Researcher: The target is a ChrB C-terminal domain-containing protein from bacteria, with the sequence: MEDPGAGAHRRGGTRRVGVEGRRSGRRVTGGDAVQWVTRRQIRVNRAATAWLIRRFIDPDATFTFVEPGEVAEVERRTGAVGFDAPGARYPHKDDRGRCSFEALVQEHRPNDPALRELARIVHSADFKEGLAETPEAAGLIAISQGFPLVARDDLHTVERASFLYDALYAFLQRPRP

The starting minibinder is: SPGMTPAERARAFFDAGLALLRMLMREHSEGMSPEEKRRLRERVDEHIRRKHRELEEELRRAQ

Modelled complex:
Amino acid sequence: MEDPGAGAHRRGGTRRVGVEGRRSGRRVTGGDAVQWVTRRQIRVNRAATAWLIRRFIDPDATFTFVEPGEVAEVERRTGAVGFDAPGARYPHKDDRGRCSFEALVQEHRPNDPALRELARIVHSADFKEGLAETPEAAGLIAISQGFPLVARDDLHTVERASFLYDALYAFLQRPRP
Amino acid sequence: SPGMTPAERARAFFDAGLALLRMLMREHSEGMSPEEKRRLRERVDEHIRRKHRELEEELRRAQ
């Protein structure tokens, strides 16, 4: 038994990972992308969080955008993973004061210094705190509030924002002197 | 010092980000009529002017 406990029940057929076997609102299972759900009219945190999910957590993620009060109910009804909303698995601010982006970074990539720095920037932009310590935050707010002008809907905003967050992440990965 | 004050970094990042927003605006407008492009540019320009004023006011208060 070289598989010390941790892998004892790990099967390729993990029968049901609550949020990963479902699509938005429908009973489509098996082989389907994981459903993620958040509030519509996305801004800084939700755009950043969607980028993080697709790049580092769930490349096949699908996103559903609903009214703020509906996120927790959709989560319960469909098994989708909710973020940046009251009652969601990843709320707008958790018990440690973290936004959804920060919580997901800590859970999935705690040892990535560039993602930790990006999380600080996203936090400051989202809560409008610490501009002096995070000079990127004001620009991030302005760009993110401009996305509705240049995107058809929230999913399109996620797609447009990917260039921004890819570039910022690459910049933050540069070695310091 | 490493070359930039917090205010200078804020302005530099703001300017770079707005250049990105203008680029995305141009991509978004492909296929639009000339009048639709003009209206979009006007809305984006007004957004940018407003955000620039807000940034400068915030930086002035921090002095």

Modeller: All structures and binding outcomes here are computational estimates, and none has been measured.

Researcher: What does E58R do, in the binder's second helix?

Modeller: Predicted affinity is essentially unchanged, so the starting sequence remains the working design. Glutamate grazes target L131, and arginine only brushes L131 and A138. Elsewhere, binder A12 gains contact with target F171, but binder R9 sits near the like charges of target R120 and R176.

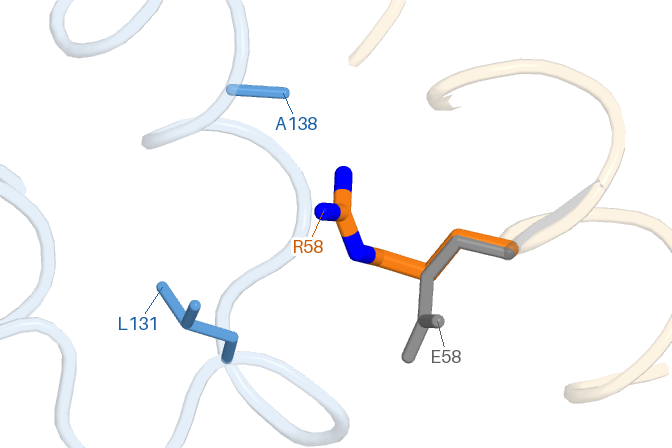
E58R beside target L131 and A138, with the old binder overlaid on the new pose, the old side chain gray, the new one orange and target residues blue. The close-ups each come from a single predicted structure, whose polar contacts are dashed; the text follows the consensus of the predictions, so the two can differ.

Researcher: And R43K, in the same helix?

Modeller: It makes no real difference to predicted binding and is not kept. Both side chains are long and positive, and both merely skim target L149.

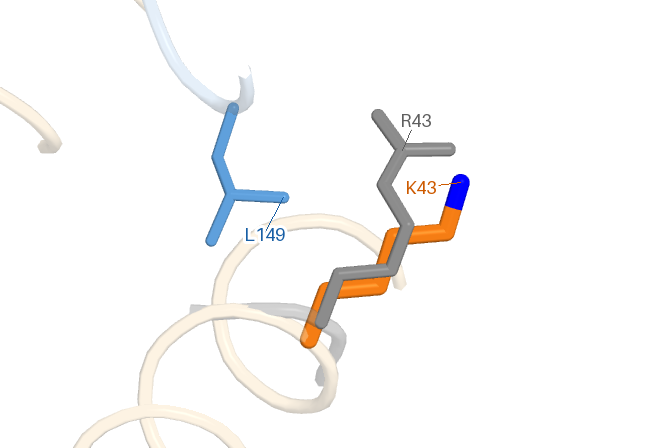
R43K beside target L149.

Researcher: What about A10P, F13M and L21F, all in the first helix?

Modeller: Predicted affinity decreases sharply, and the candidate has no reliable placement on the target. Binder A10 normally rests against target P135, F13 against E136, G139, L140 and L168, and L21 against G146. Proline may disrupt the helix and the other substitutions may fit poorly, but their effects cannot be separated.

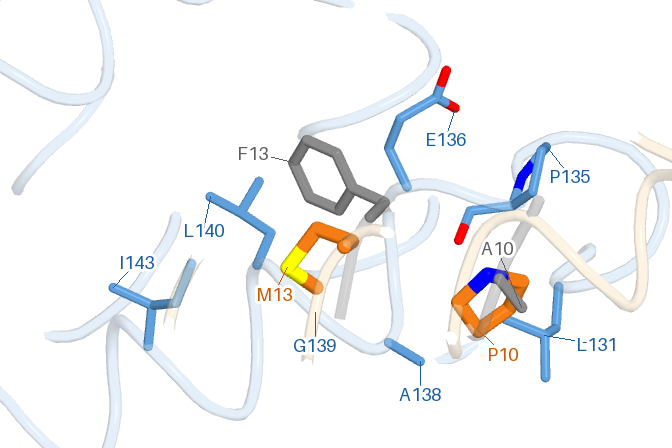
F13M and A10P overlaid on the earlier pose, near target P135, E136, G139 and L140.

Researcher: What happens with F13D alone?

Modeller: It is predicted to impair binding severely, leaving no dependable pose. Aspartate probably cannot replace a ring that covers the target's greasy L140 and L168, and it would bring negative charge near target E136.

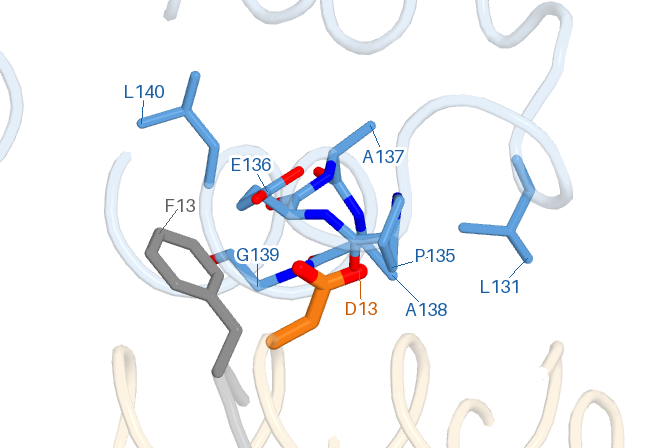
F13D overlaid on the earlier pose, near target E136, G139 and L140.

Researcher: How does a candidate with R9I, L18I and L55F fare?

Modeller: Predicted affinity holds level, so the working design stands. I9 keeps arginine's contact with target P135 and adds E136, while F55 meets target A138 more fully than leucine does. However, I18 loses leucine's faint touch on target I143, and binder M25 leaves target V150. Gains and losses may cancel.

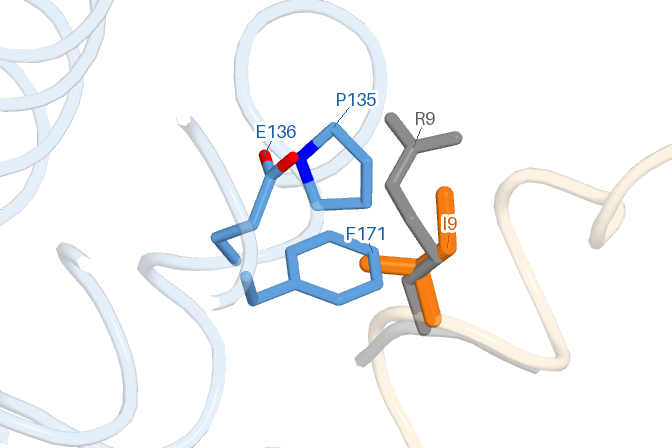
R9I near target P135, E136 and F171, with the old binder overlaid on the new pose.

Researcher: And R9F, F14Y and L21K?

Modeller: Predicted affinity falls steeply, with no trustworthy pose. R9 ordinarily meets target P135, F14 lies against target G139 and A142, and L21 covers target G146. Such small residues let a helix approach closely, plausibly leaving little room for tyrosine's hydroxyl or water around lysine's charge.

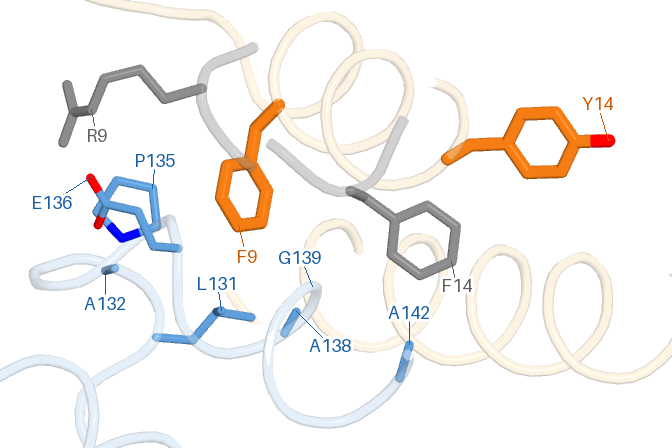
R9F and F14Y overlaid on the earlier pose, near target P135, G139 and A142.

Researcher: What do H28A, R43Y and H47N give?

Modeller: A large decrease in predicted affinity, and an uncertain placement. H28 normally contacts target V150, A151 and R152, while R43 only skims L149. H47 hydrogen-bonds to the target backbone at A142 and G146 and leans on Q145 and L149. Shrinking both histidines could sacrifice much of this, though no substitution is isolated.

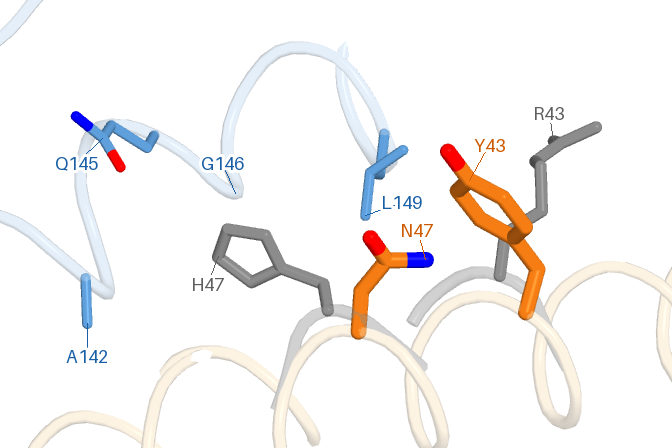
H47N and R43Y overlaid on the earlier pose, near target A142, Q145, G146 and L149.

Researcher: How about L24K, M25I and L55I?

Modeller: They are predicted to impair binding greatly, and no convincing pose emerges. L24 sits against target F147 and R160, M25 against V150, and L55 lightly against A138. Lysine beside the target's positive R160 is one suspect. The isoleucines, which branch near the backbone, may also suit their helices less well.

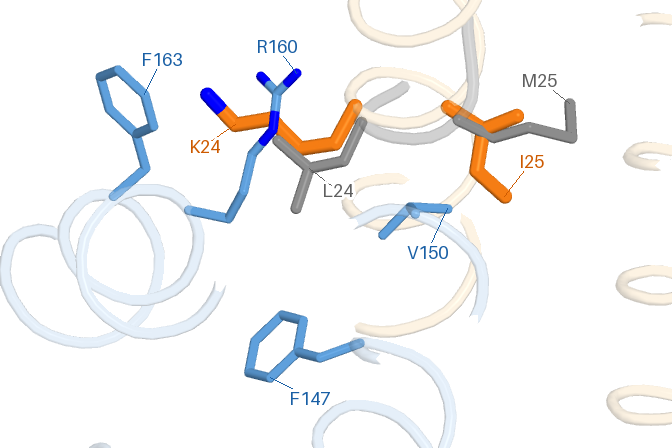
L24K and M25I overlaid on the earlier pose, near target F147, V150 and R160.

Researcher: What follows from A10I, L20V and V44S?

Modeller: Predicted affinity drops heavily, and the binder's position becomes unclear. The original residues meet target P135, L164 and L149, respectively. Isoleucine might crowd the first site, valine might fall short of the second, and serine offers little nonpolar surface to the third.

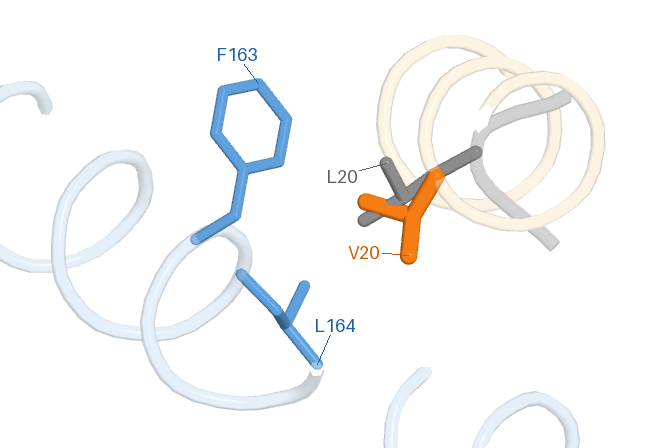
L20V near target F163 and L164.

Researcher: And A10W by itself?

Modeller: This substitution is predicted to impair binding badly, with no credible pose. Alanine's methyl group already reaches target P135, so tryptophan is probably too bulky for the gap.

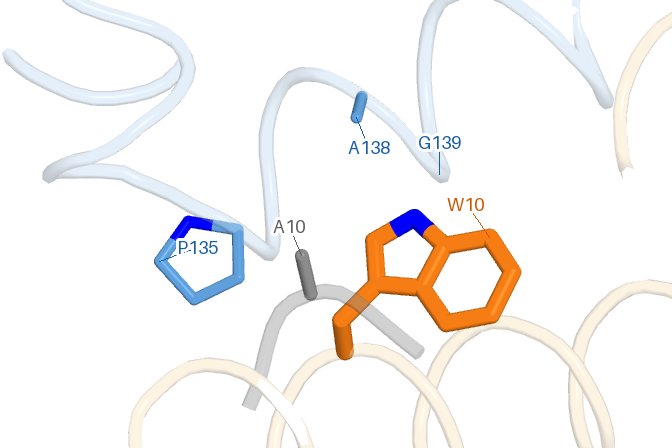
A10W near target P135, A138 and G139.

Researcher: What about P6R, M25A and E58R?

Modeller: Predicted affinity increases, and this candidate becomes the working design. Proline only grazes target P135, whereas R6 lies against both P135 and E133, whose negative charge may suit it. R58 settles against target L131 and A138, while A25 retains little of methionine's contact with V150. E58R alone is neutral, so the gain seems to need at least one of the other substitutions.

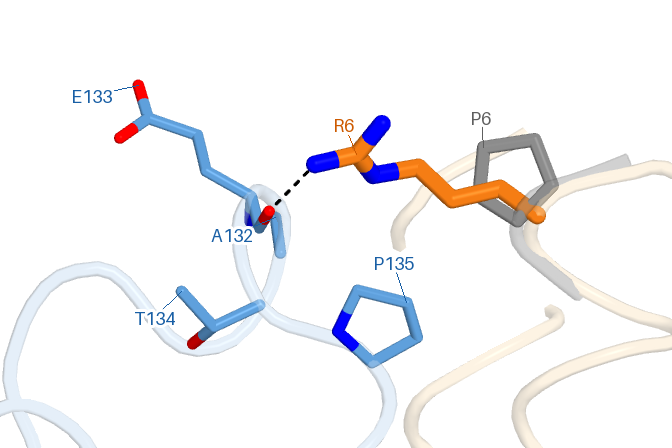
P6R near target E133 and P135, with the old binder overlaid on the new pose.

Researcher: On that design, what do F13R, L24I and K51F do?

Modeller: They decrease predicted affinity drastically, leaving the pose unresolved. Arginine would put charge where F13 meets target G139 and L168. Isoleucine reshapes the side chain facing target V150 and R160, and phenylalanine cannot make K51's hydrogen bond to target Q145. Any of these could contribute.

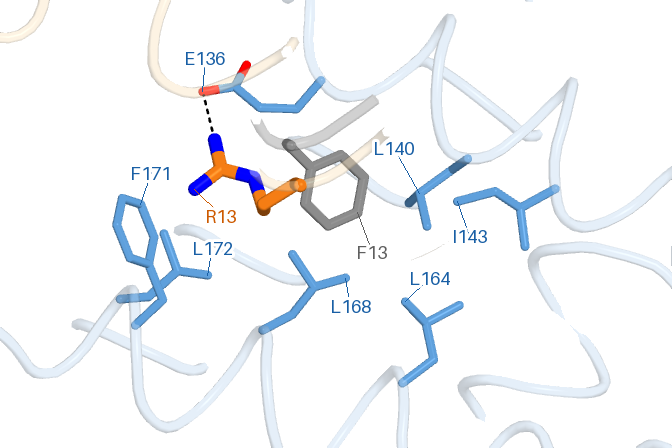
F13R near target E136, L140, I143 and L168.

Researcher: And F13G alone?

Modeller: Predicted binding is much weaker, again without a reliable pose. Glycine removes the ring that meets target E136, G139 and L168, and it can loosen a helix. Together with F13D, this suggests the position needs nonpolar bulk.

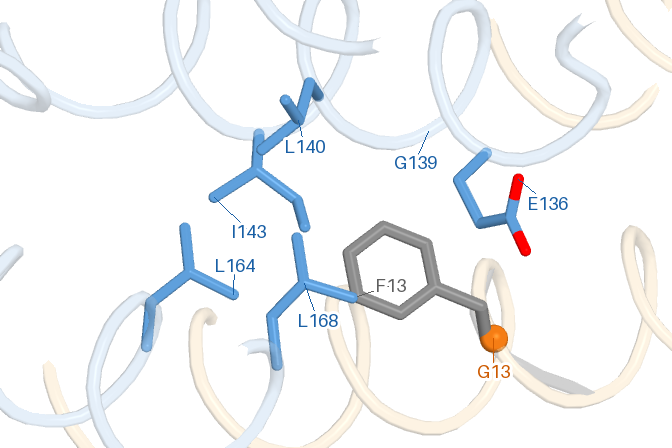
F13G overlaid on the earlier pose, near target E136, G139, L140 and L168.

Researcher: What does H28Y change?

Modeller: Predicted affinity stays about the same, so histidine remains. Tyrosine keeps the contacts with target V150 and A151 and trades R152 for H156. This end of the interface apparently accommodates either ring.

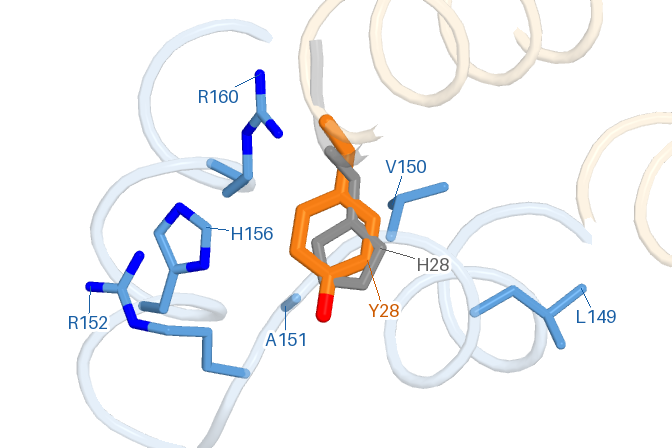
H28Y near target V150, A151, R152 and H156.

Researcher: How does L18M fare?

Modeller: It is predicted to improve binding greatly and joins the working design. Leucine hardly reaches target I143, while methionine nestles against both A142 and I143. Its flexible, unbranched chain probably fills space that leucine cannot. The gain comes despite binder H28 losing contact with target R152 and binder K51 fitting less closely against Q145.

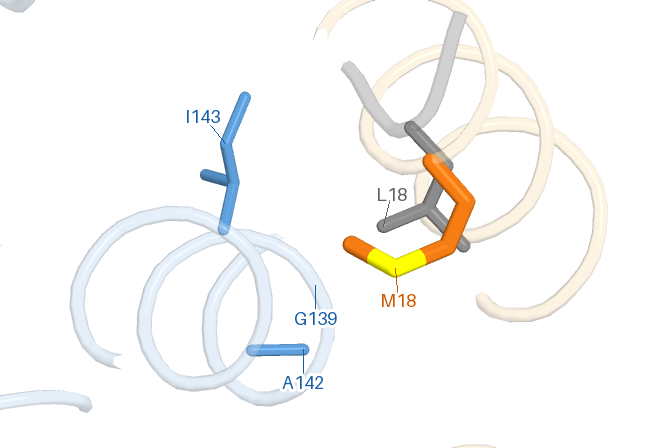
L18M near target G139, A142 and I143.

Researcher: What about R6E, M18L and H47F?

Modeller: Predicted affinity decreases greatly, so the working design is retained. E6 loses arginine's contact with target P135, and L18 again only grazes I143. F47 still meets target Q145, G146 and L149 but cannot form histidine's hydrogen bond to the A142 backbone. Undoing L18M likely explains part of the loss.

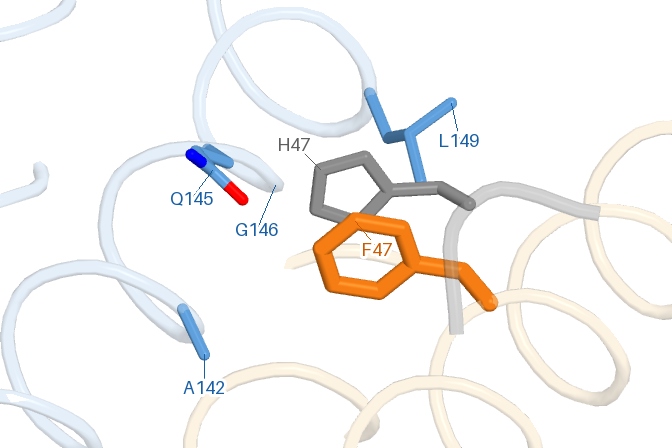
H47F near target A142, Q145, G146 and L149.

Researcher: And G17A, in the first helix?

Modeller: Predicted affinity increases, and the substitution is carried forward. Glycine scarcely touches target I143, whereas alanine's methyl group rests against it. The added nonpolar contact probably helps, as may alanine's stronger preference for a helix.

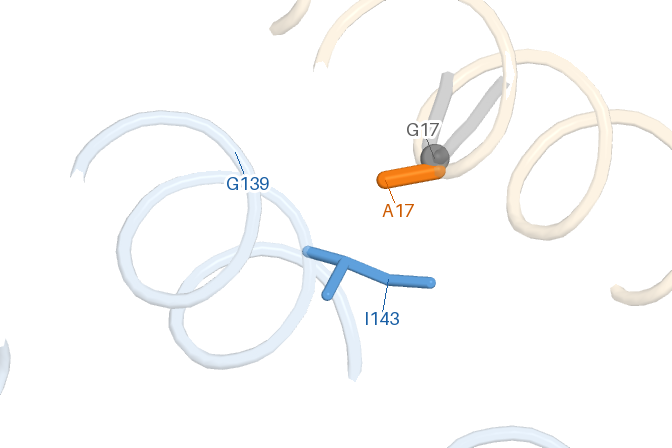
G17A near target G139 and I143.

Researcher: What do A25W, E27Y and H47N give?

Modeller: The candidate is predicted to bind far more weakly and has no dependable pose. Tryptophan adds bulk where A25 skims target V150, and tyrosine removes E27's salt bridge with target R160. Asparagine may not reproduce H47's hydrogen bond to target A142 or its contact with L149. Both candidates containing H47N fare poorly, but neither isolates it.

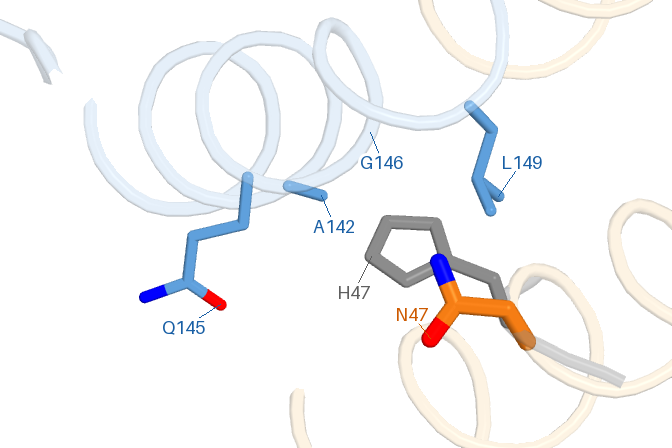
H47N overlaid on the earlier pose, near target A142, Q145, G146 and L149.

Researcher: And A17Y, H28I and R58Q?

Modeller: Predicted affinity hardly moves, and the working design stays. Y17 extends alanine's contact with target I143 to G139 and L140, but binder F13 loses those same residues, so tyrosine may simply take over its surface. I28 still meets target V150 and A151, without histidine's hydrogen bond to the V150 backbone. Q58 keeps arginine's contact with target L131.

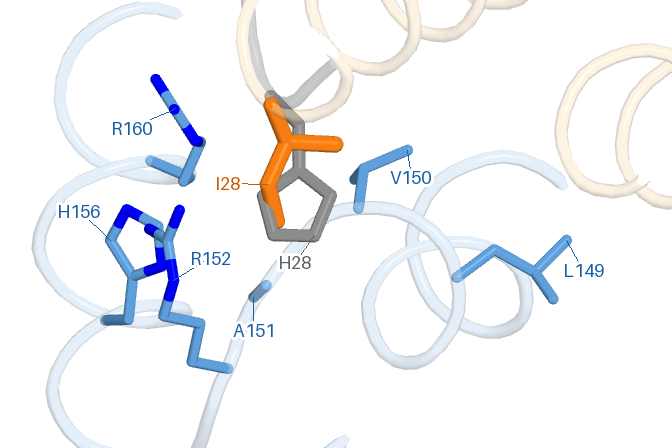
H28I near target V150, A151 and R152.

Researcher: Which design comes out best overall?

Modeller: The one carrying P6R, G17A, L18M, M25A and E58R. It has a confidently modelled interface and much higher predicted affinity than the start. Its sequence is: SPGMTRAERARAFFDAAMALLRMLAREHSEGMSPEEKRRLRERVDEHIRRKHRELEERLRRAQ

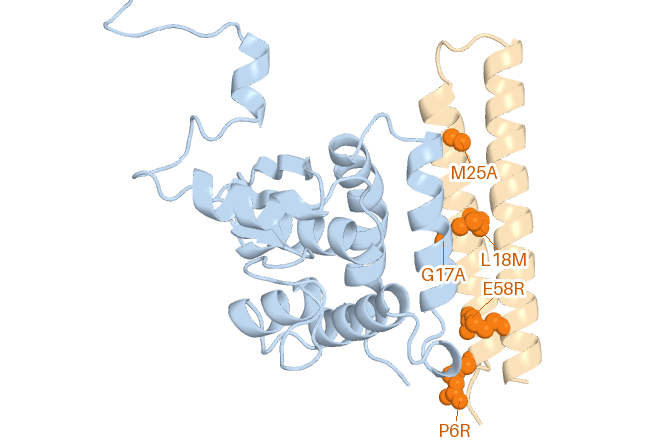
The final complex, with the target pale blue, the binder pale orange and side chains that differ from the start as orange spheres.

Researcher: What does this target want from a binder?

Modeller: The predictions favor a closely fitted nonpolar face on the binder's first helix. The best-supported choices are a small A10 against target P135, aromatic F13 over L140 and L168, and A17 with flexible M18 against I143. Binder F14, L20, L21 and L24 continue that face across target A142, L164, G146 and F147.

Polar contacts accompany it, with binder E27 pairing with target R160, H47 bonding to the A142 backbone and K51 to Q145. These look worth keeping, although they are altered only in combinations. Arginines at binder positions 6 and 58 cover the edge at target E133 and L131, while positions 28, 43 and 58 tolerate some variation.

The predictions most clearly disfavor great bulk at binder position 10, and aspartate or glycine at 13. Grouped substitutions also suggest avoiding lysine at 21 or 24 and replacing H47. The clearest predicted gains come from modest nonpolar substitutions that turn a glancing touch on target I143 into a close fit.